# Reading a Binder Interface Built on Helix 1

The target is an ASCH domain-containing protein from Bacteroidota. The binder is an 86-residue minibinder whose first helix, helix 1, supplies most of the contacts.

Target sequence: MPKPLLHLNLKRKWFDMIRSGEKKEEYREIKPYWNRIFGQANILINGRYYHPTDVIICFANGYRKDRPEMLFECTGMKVSKGLPEWGAEPGKQYYVFSLGEEIQLPEAVECEMDDLPF

Starting binder sequence: SIEKKYKEDFIMDLEHVLEVLDMIDEETISDVLRKKEEMKKHVEEYIEKGKPKNKKKVLELFEDIKKAKNLEELKKAFEKLLKEVQ

Computed backbone of the complex, before any changes:
């Protein structure tokens, strides 16, 4: 059974740093929108809860139909501070996603989910 | 209540939009501005089911969102709508 995709959008800077392997974490703010999805130490996707290591993260840069996308293993999720050099505000708590290897799928598994409400 | 649920959901969506607007590149602004029409459904749902006291003001503030031509105007318009709903 294929792992579900968690879609996260990134500015170009962070997208490139993750693709190169320099940035090994991604951050989401602790706010009601994300609390609904991440707030029970699991990830809610299509009405089901998954352990963080059971999802694949699909990163996208932008909202164009032809936007760059890439797939990464998620090796964990926790609430902690992030690194300012990777986009976190000093002292601020986040949902922190630990990243594993980039996944290269030989057959198209498209990332169709947007994280905008509109 | 049903009304409170739809109000809280709308607030959650508005706060998330503002978060996204802080995270996008300048080059993608036009794509975000083009997608504003989809926000219409969320506004209409809030009005119908959340039943705000000042429906007219909500609609006026949404017009400002539709008229926004750059990131600064769009952020300000969403901030005003969020403040009205809260």
């Amino acid at each position: 059974m294929p792992k579900p995709l968690l879609h996260l959008n990134l500015k170009r800077k962070w997208f490139d740093m993750i693709r190169s392997g320099e940035k090994k974490e991604e951050y989401r703010e602790i706010k009601p929108y994300w609390n609904r999805i991440f707030g029970q130490a699991n990830i809610l996707i299509n009405g089901r809860y998954y352990h963080p290591t059971d999802v694949i993260i699909c990163f996208a840069n932008g909202y164009r139909k032809d936007r760059p996308e890439m797939l990464f293993e998620c090796t964990g999720m926790k609430v902690s501070k992030g690194l300012p050099e990777w986009g976190a505000e000093p002292g601020k708590q986040y949902y922190v996603f630990s990243l594993g290897e980039e996944i290269q799928l030989p057959e198209a598994v498209e990332c169709e989910m947007d994280d905008l409400p509109f | 209540s049903i009304e409170k649920k739809y109000k809280e959901d709308f607030i959650m969506d508005l706060e998330h939009v503002l978060e996204v607007l802080d995270m996008i590149d300048e080059e993608t602004i036009s794509d975000v501005l083009r997608k504003k029409e989809e926000m219409k459904k969320h506004v209409e749902e809030y009005i119908e089911k959340g039943k705000p006291k000042n429906k007219k003001k909500v609609l006026e503030l949404f017009e400002d969102i539709k008229k926004a031509k750059n990131l600064e105007e769009l952020k300000k318009a969403f901030e005003k709508l969020l403040k009205e709903v809260q």

The site poses a mixed chemical problem. The target offers greasy and aromatic surface (P32, Y33, W34, Y63, L116, P117, F118), but charges run through it: basic R28, K31 and R36, and acidic E29, D114 and D115. A binder must cover the first kind of surface without mishandling the second. In the starting model, the binder's M12, H16, V17 and V20 lie along helix 1 against the target, while K35, M39, H42 and F78 gather near the target's F118.

Structures and binding outcomes here are all computed; none comes from an experiment. Each variant is compared with the parent sequence, the best design so far. A substitution that improves the prediction joins the parent; any other is dropped.

## Helix 1 along P32, Y33 and the acidic loop

Problem: The binder's H16, mid-helix 1, rests on the target's Y33, W34 and P117 and hydrogen-bonds to the backbone of D115. Which direction does the predicted affinity for the target move with H16->K?

Solution: Upward, and by a large step, in the prediction. K16 keeps Y33, P117 and the hydrogen bond to the D115 backbone, adds packing on D115 and gives up W34. Nearby, E15 now pairs with the target's R36. A likely reason is charge: lysine is reliably positive, which suits a loop carrying D114 and D115. The parent sequence now has K16.

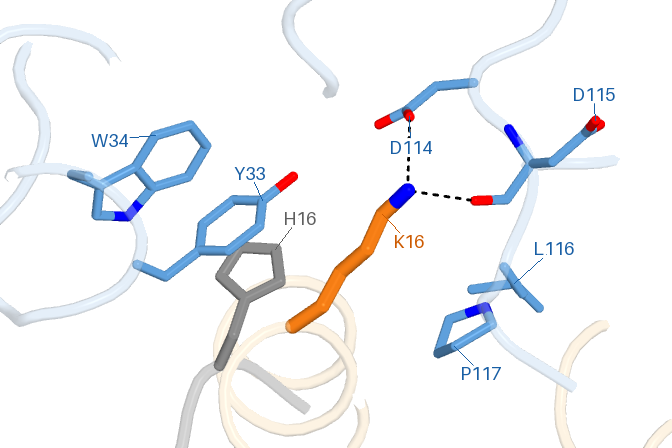
H16->K beside target residues Y33, W34, D114, D115, L116 and P117, with the old side chain in gray, the new one in orange and the target in blue. Throughout, dashed lines are the polar contacts of just the one model drawn; only those that persist from model to model count as bonds in the text.

Problem: Next door on helix 1, the binder's E15 packs on the target's P32 and forms a salt bridge with R36. True or false: E15->D would boost the binder's predicted affinity for the target.

Solution: False; the predicted affinity goes down, and far down. D15 keeps only marginal contact with P32 and Y33, and the salt bridge is gone. Aspartate carries the same charge on a shorter side chain, so it probably falls short of R36. The parent keeps E15.

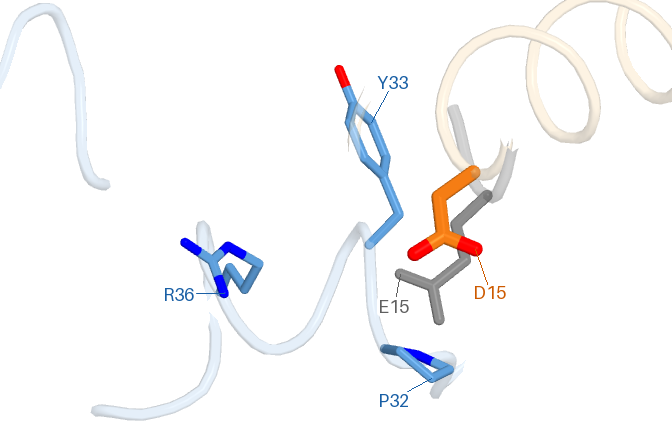
E15->D, with target residues P32, Y33 and R36.

Problem: One turn earlier on helix 1, the binder's M12 lies against the target's R36. Does M12->G confer improved predicted recognition of the target?

Solution: No, recognition is expected to worsen. G12 makes only slight contact with R36, and the neighbouring E15 loses its packing on P32. Glycine has no side chain to cover the target here, which probably accounts for at least part of the loss. M12 stays in the parent.

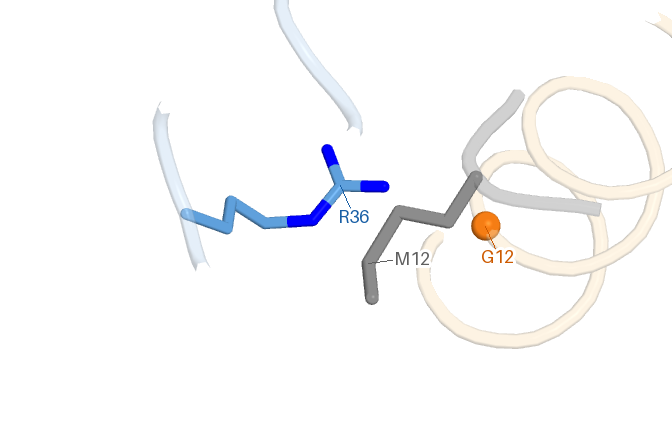
M12->G, with target residue R36.

Problem: Further along helix 1, the binder's D22 sits between opposites: it forms a salt bridge with the target's K31 but also lies close to E29, a like charge. Is D22->H something I'd regret ordering, binding-wise?

Solution: Probably; binding is predicted to get worse. H22 has only weak contact with the target's K11 and K31. The substitution removes the clash of charge with E29, but it also removes the attraction to K31, and the second effect seems to matter more. The parent retains D22.

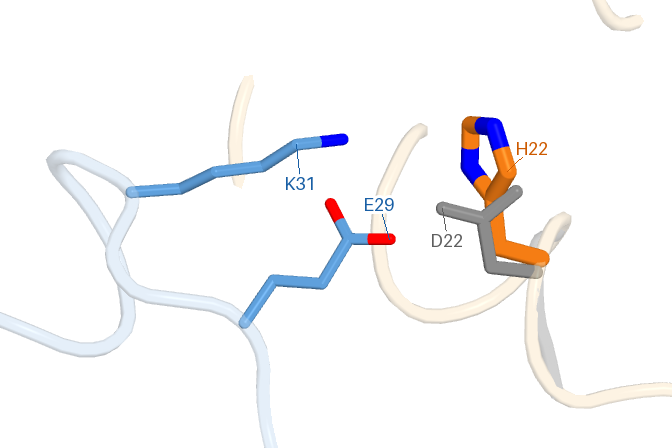
D22->H, with target residues E29 and K31.

Problem: Return to the binder's K16, which packs on the target's Y33, D115 and P117 and hydrogen-bonds to the D115 backbone. Which direction does the predicted affinity move with K16->W?

Solution: Downward, by a wide margin, in the prediction. This happens even though W16 keeps all those contacts and adds packing on L116 and a hydrogen bond to Y33. More contact does not rescue it. The likely cost is the positive charge, which tryptophan cannot offer to the acidic loop. K16 remains.

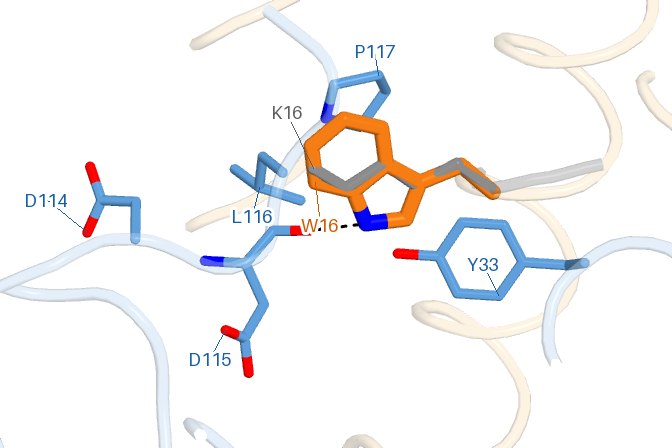
K16->W, with target residues Y33, D114, D115, L116 and P117.

## Position 19 and its partners

Problem: Two helix 1 acids change together: E15->A and E19->S. The binder's E15 packs on the target's P32 and pairs with R36; its E19 pairs with K31, packs on Y33 and W34, and hydrogen-bonds to W34. True or false: the pair would boost the binder's predicted affinity.

Solution: False; the affinity is predicted to go down. A15 has only slight contact with Y33, while S19 still packs on Y33 and W34. Losing the charge pair with R36 is a plausible contributor, but the two substitutions are not separated here, so neither can be blamed alone. The parent is unchanged.

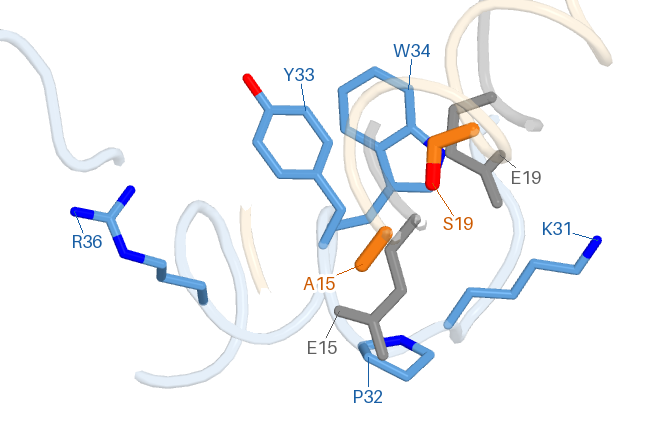
E15->A and E19->S, with target residues K31, P32, Y33, W34 and R36.

Problem: Now the binder's E19 changes alone, from the same starting contacts with K31, Y33 and W34. Does E19->Y confer improved predicted recognition of the target?

Solution: No, recognition is predicted to worsen greatly. Y19 still packs on K31, Y33 and W34, though the salt bridge and hydrogen bond are gone. Since the packing survives, contacts alone don't settle the cause; one possibility is that the bulky ring fits this spot poorly. E19 stays.

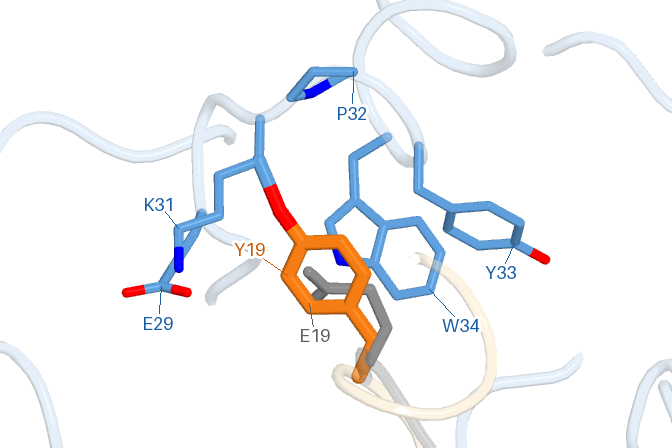
E19->Y, with target residues E29, K31, P32, Y33 and W34.

Problem: K16->A and E19->R are made together on helix 1. In the parent, the binder's K16 touches the target's Y33, D115 and P117, and its E19 pairs with K31 and contacts Y33 and W34. Is this pair something I'd regret ordering, binding-wise?

Solution: Probably; binding is predicted to be far worse. The modelled complex is too uncertain for any new contacts to be read from it. Charge offers a cautious explanation: one substitution removes a positive group near D115 and the other places one near K31. Their shares cannot be divided, and the parent carries on unaltered.

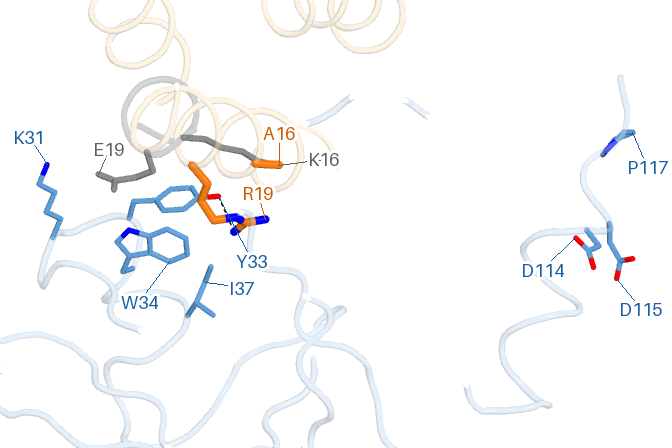
K16->A and E19->R, with target residues K31, Y33, W34, I37, D114, D115 and P117.

Problem: E19->K is combined with D25->N. The binder's D25, in the loop after helix 1, packs on the target's K11 and hydrogen-bonds to N61 and to the backbone of R12; E19 has its usual partners K31, Y33 and W34. Which direction does the predicted affinity move?

Solution: Downward, by a large amount, in the prediction. Again the placement is not reliable enough to describe new contacts. Both substitutions take negative charge away from a side of the target rich in basic residues, and K19 would also meet K31 as a like charge. Which matters more is unresolved. Neither is kept.

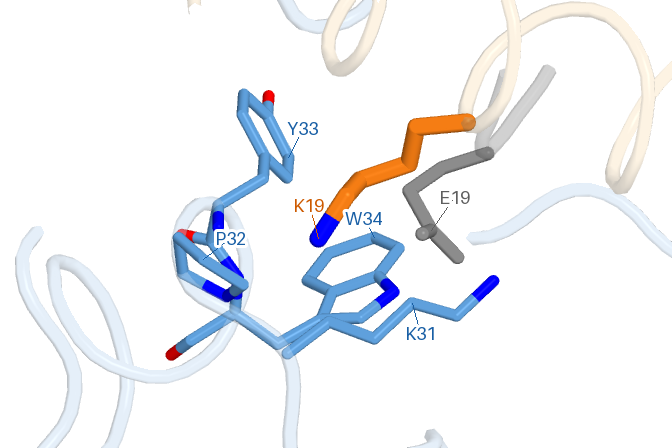
E19->K, with target residues K31, P32, Y33 and W34.

## The end of helix 1, its loop and helix 3

Problem: M23->N, at the end of helix 1, comes with E38->K on helix 3. The binder's M23 packs on the target's N9 and R28, and its E38 packs on F118. True or false: the pair would boost the binder's predicted affinity.

Solution: True, the affinity is predicted to go up. N23 still packs on N9, and the binder's backbone there now hydrogen-bonds with the backbone of K11. K38 still rests on F118. A polar side chain may suit the polar surroundings of N9 better than methionine does, but the gain belongs to the pair, not to either member. The parent now carries N23 and K38 as well as K16.

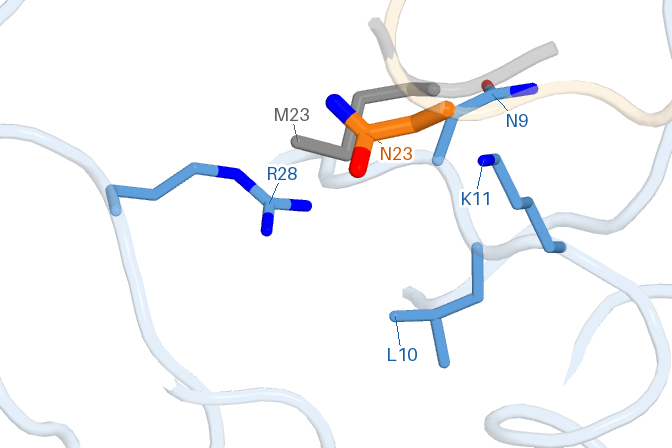
M23->N, with target residues N9, L10, K11 and R28.

Problem: K16->F and I24->A are made together. In the new parent, the binder's K16 forms a salt bridge with the target's D115, hydrogen-bonds to the backbone of H7 and packs on P117; I24, in the loop after helix 1, packs on G62. Does the pair confer improved predicted recognition?

Solution: No, recognition is predicted to worsen severely. F16 packs on Y33 and P117, and A24 only just reaches K11. The binder's D25 also loses its contacts with K11 and R12. Phenylalanine finds greasy neighbours but cannot pair with D115, a likely part of the loss; the share due to I24->A is unknown. The parent stands.

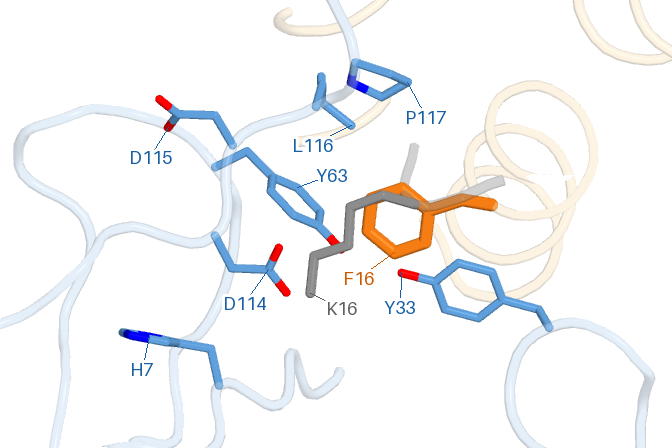
K16->F, with target residues H7, Y33, Y63, D114, D115, L116 and P117.

Problem: E19->K returns, this time with D25->E. The binder's E19 still pairs with the target's K31 and contacts Y33 and W34, and its D25 packs on K11 and hydrogen-bonds to the R12 backbone. Is this pair something I'd regret ordering, binding-wise?

Solution: Probably; binding is predicted to be much worse. No trustworthy arrangement emerges, so new contacts can't be compared. Position 25 keeps its negative charge here, which makes the lysine facing K31 a reasonable suspect, though not a proven one. E19 and D25 both stay.

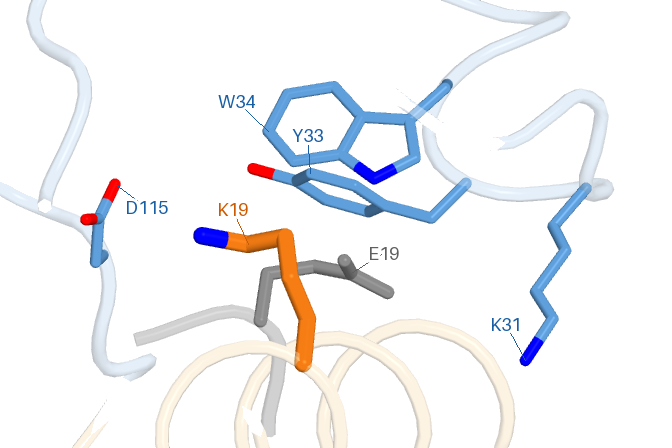
E19->K, with target residues K31, Y33, W34 and D115.

Problem: The binder's N23, near the end of helix 1, packs on the target's N9 and shares a backbone-to-backbone hydrogen bond with K11. Which direction does the predicted affinity move with N23->D?

Solution: Downward, in the prediction. D23 still packs on N9 and gains a hydrogen bond to Y63, but the backbone link with K11 disappears. Losing that link may outweigh the new bond, although several small shifts nearby blur the picture. N23 is retained.

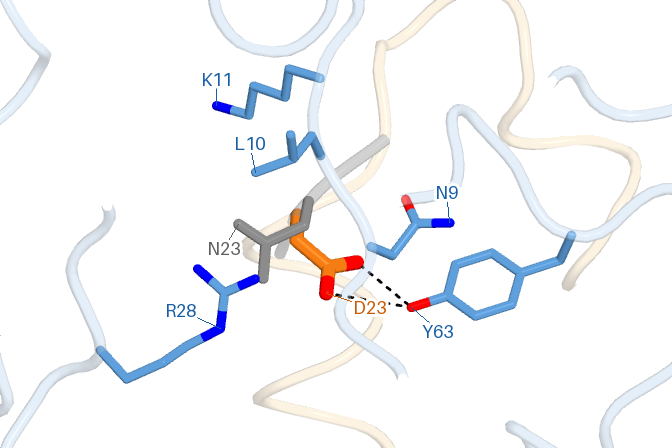
N23->D, with target residues N9, L10, K11, R28 and Y63.

Problem: The binder's V20, on helix 1, packs on the target's N9 and Y63. True or false: V20->I would boost the binder's predicted affinity for the target.

Solution: False; the affinity is predicted to stay about level. I20 packs on the same two residues. Valine and isoleucine are both branched and nonpolar, differing by one carbon, so a similar result is unsurprising. With no gain to carry forward, the parent keeps V20.

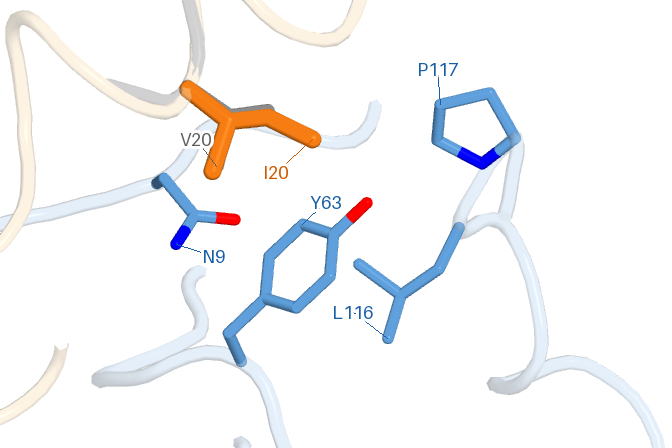
V20->I, with target residues N9, Y63, L116 and P117.

## Helix 1 and the F118 contact, revisited

Problem: E15->D is tried again in the current parent, where the binder's E15 packs on the target's Y33 and pairs with R36. Does it confer improved predicted recognition this time?

Solution: No, recognition is predicted to worsen. D15 is far from idle: it forms a salt bridge with K31, packs on K31, P32 and Y33, and hydrogen-bonds to the Y33 backbone, while its own backbone hydrogen-bonds to K31. Yet it no longer pairs with R36, and that loss may be what the new partners fail to repay. E15 holds its place.

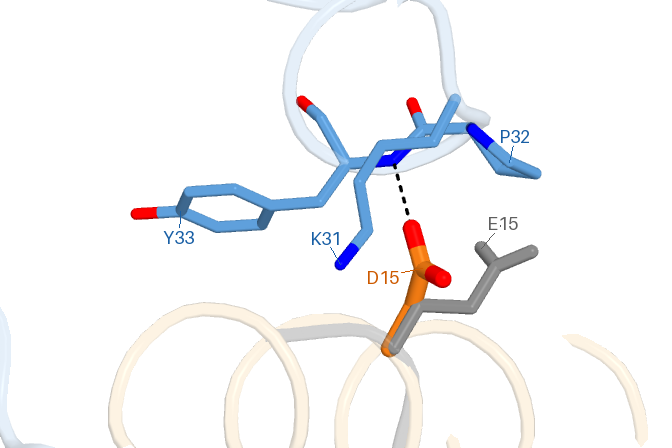
E15->D, with the old binder laid onto the new pose and target residues K31, P32 and Y33.

Problem: The same binder residue, E15, can also lose its charge while keeping its reach. With Y33 and R36 as its partners in the parent, is E15->M something I'd regret ordering, binding-wise?

Solution: Probably; binding is predicted to get worse. M15 packs on P32, but an uncharged side chain cannot form the salt bridge with R36. That is the likeliest cost, since methionine is about as long as glutamate. The parent still has E15.

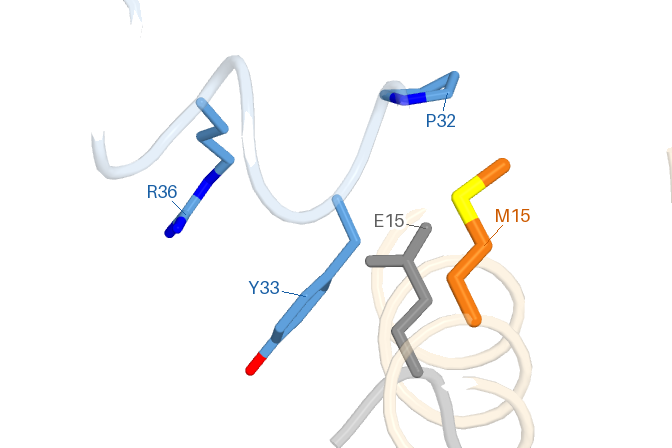
E15->M, with target residues P32, Y33 and R36.

Problem: The binder's E19 pairs with the target's K31, packs on K31, Y33 and W34, and hydrogen-bonds to W34. Which direction does the predicted affinity move with E19->D?

Solution: Nowhere to speak of; it is predicted to stay put. D19 changes partners, forming a salt bridge with R28 and a hydrogen bond to the N9 backbone while still packing on W34. One basic partner replaces another, which may be why the result balances. E19 stays in the parent.

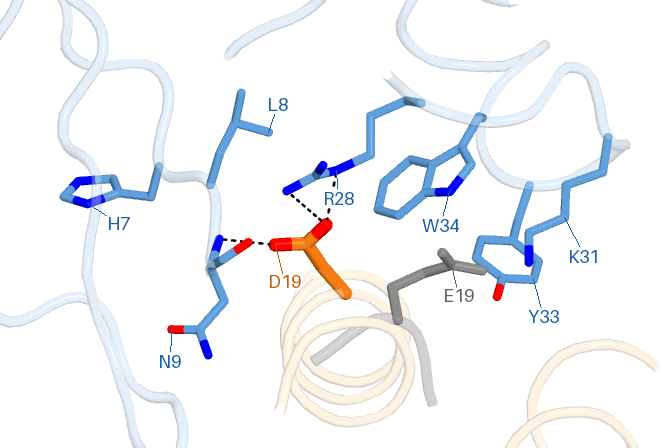
E19->D, with target residues H7, L8, N9, R28, K31, Y33 and W34.

Problem: On helix 3, the binder's M39 packs on the target's F118. True or false: M39->L would boost the binder's predicted affinity for the target.

Solution: False; the affinity is predicted to go down. L39 still packs on F118, so the direct contact doesn't explain the drop. Elsewhere, the binder's I24 and T28 lose their packing on G62, but whether that is cause or side effect is unclear. M39 stays.

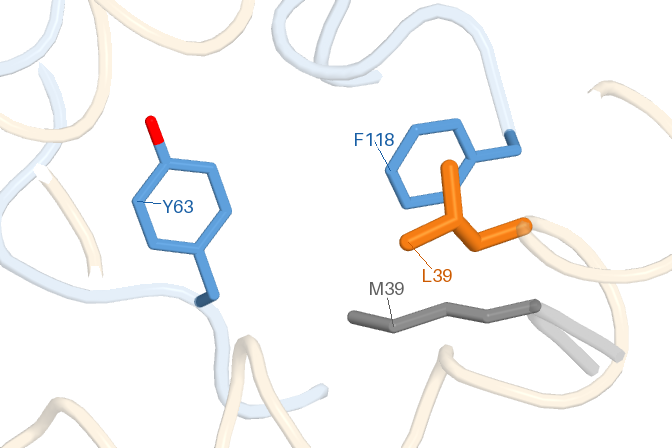
M39->L, with target residues Y63 and F118.

Problem: Back on helix 1, the binder's E19 still has its salt bridge with the target's K31, its hydrogen bond to W34 and its packing on K31, Y33 and W34. Does E19->V confer improved predicted recognition of the target?

Solution: Yes, recognition is predicted to improve. V19 gives up the salt bridge and hydrogen bond but still packs on K31, Y33 and W34. A compact, nonpolar side chain probably suits the two aromatic neighbours. V19 joins the parent.

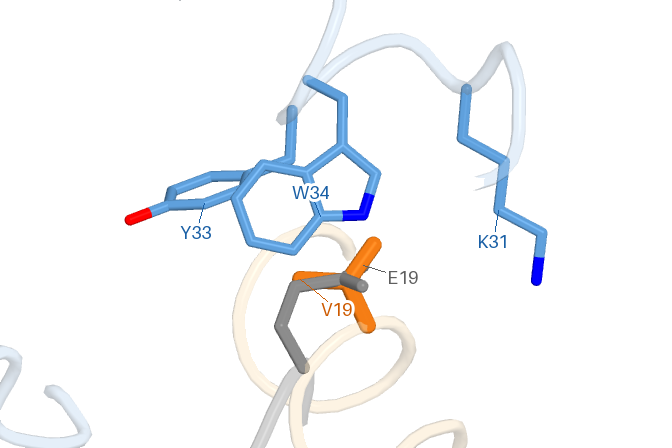
E19->V, with target residues K31, Y33 and W34.

## The complete interface

This last parent is the best design overall, and it is predicted to bind far better than the starting one. It carries H16->K, E19->V, M23->N and E38->K.

Final binder sequence: SIEKKYKEDFIMDLEKVLVVLDNIDEETISDVLRKKEKMKKHVEEYIEKGKPKNKKKVLELFEDIKKAKNLEELKKAFEKLLKEVQ

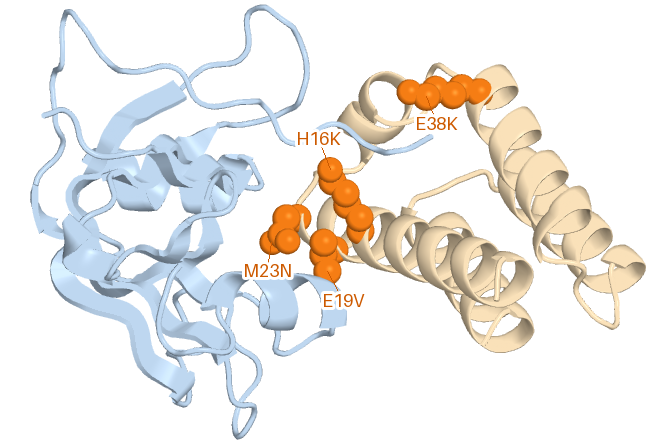
The whole final complex, with the target in pale blue, the binder in pale orange and the side chains that differ from the start as orange spheres.

## What this target wants from a binder

The predictions favor a helix 1 that alternates between charge and grease. At position 16 they favor lysine, near the target's D115. Tryptophan alone is predicted to be far worse, and phenylalanine and alanine fail in combinations. Position 15 calls for a long acid that reaches R36: aspartate is too short, methionine lacks the charge, and alanine fares badly alongside a second change. Position 22 favors aspartate, which pairs with K31 despite the nearby E29.

Position 19 faces K31, Y33 and W34. Small, nonpolar valine is favored, glutamate and aspartate are about equal behind it, and tyrosine is predicted to be poor. Lysine and arginine are best avoided there, with some doubt, because they were only seen beside other substitutions.

Around these, position 12 needs a real side chain, with methionine preferred to glycine. Position 20 accepts valine or isoleucine. Position 23 favors asparagine over aspartate, though its advantage over methionine was seen only together with lysine at 38. Near F118, methionine at 39 is preferred to leucine for reasons the contacts don't reveal. The loop residues I24 and D25 never change alone, so their value remains open.

The broader lesson is that counting contacts can mislead. Here, matching charge and size to each neighbour is the better guide to the predictions, and only an experiment can show whether any of these designs binds.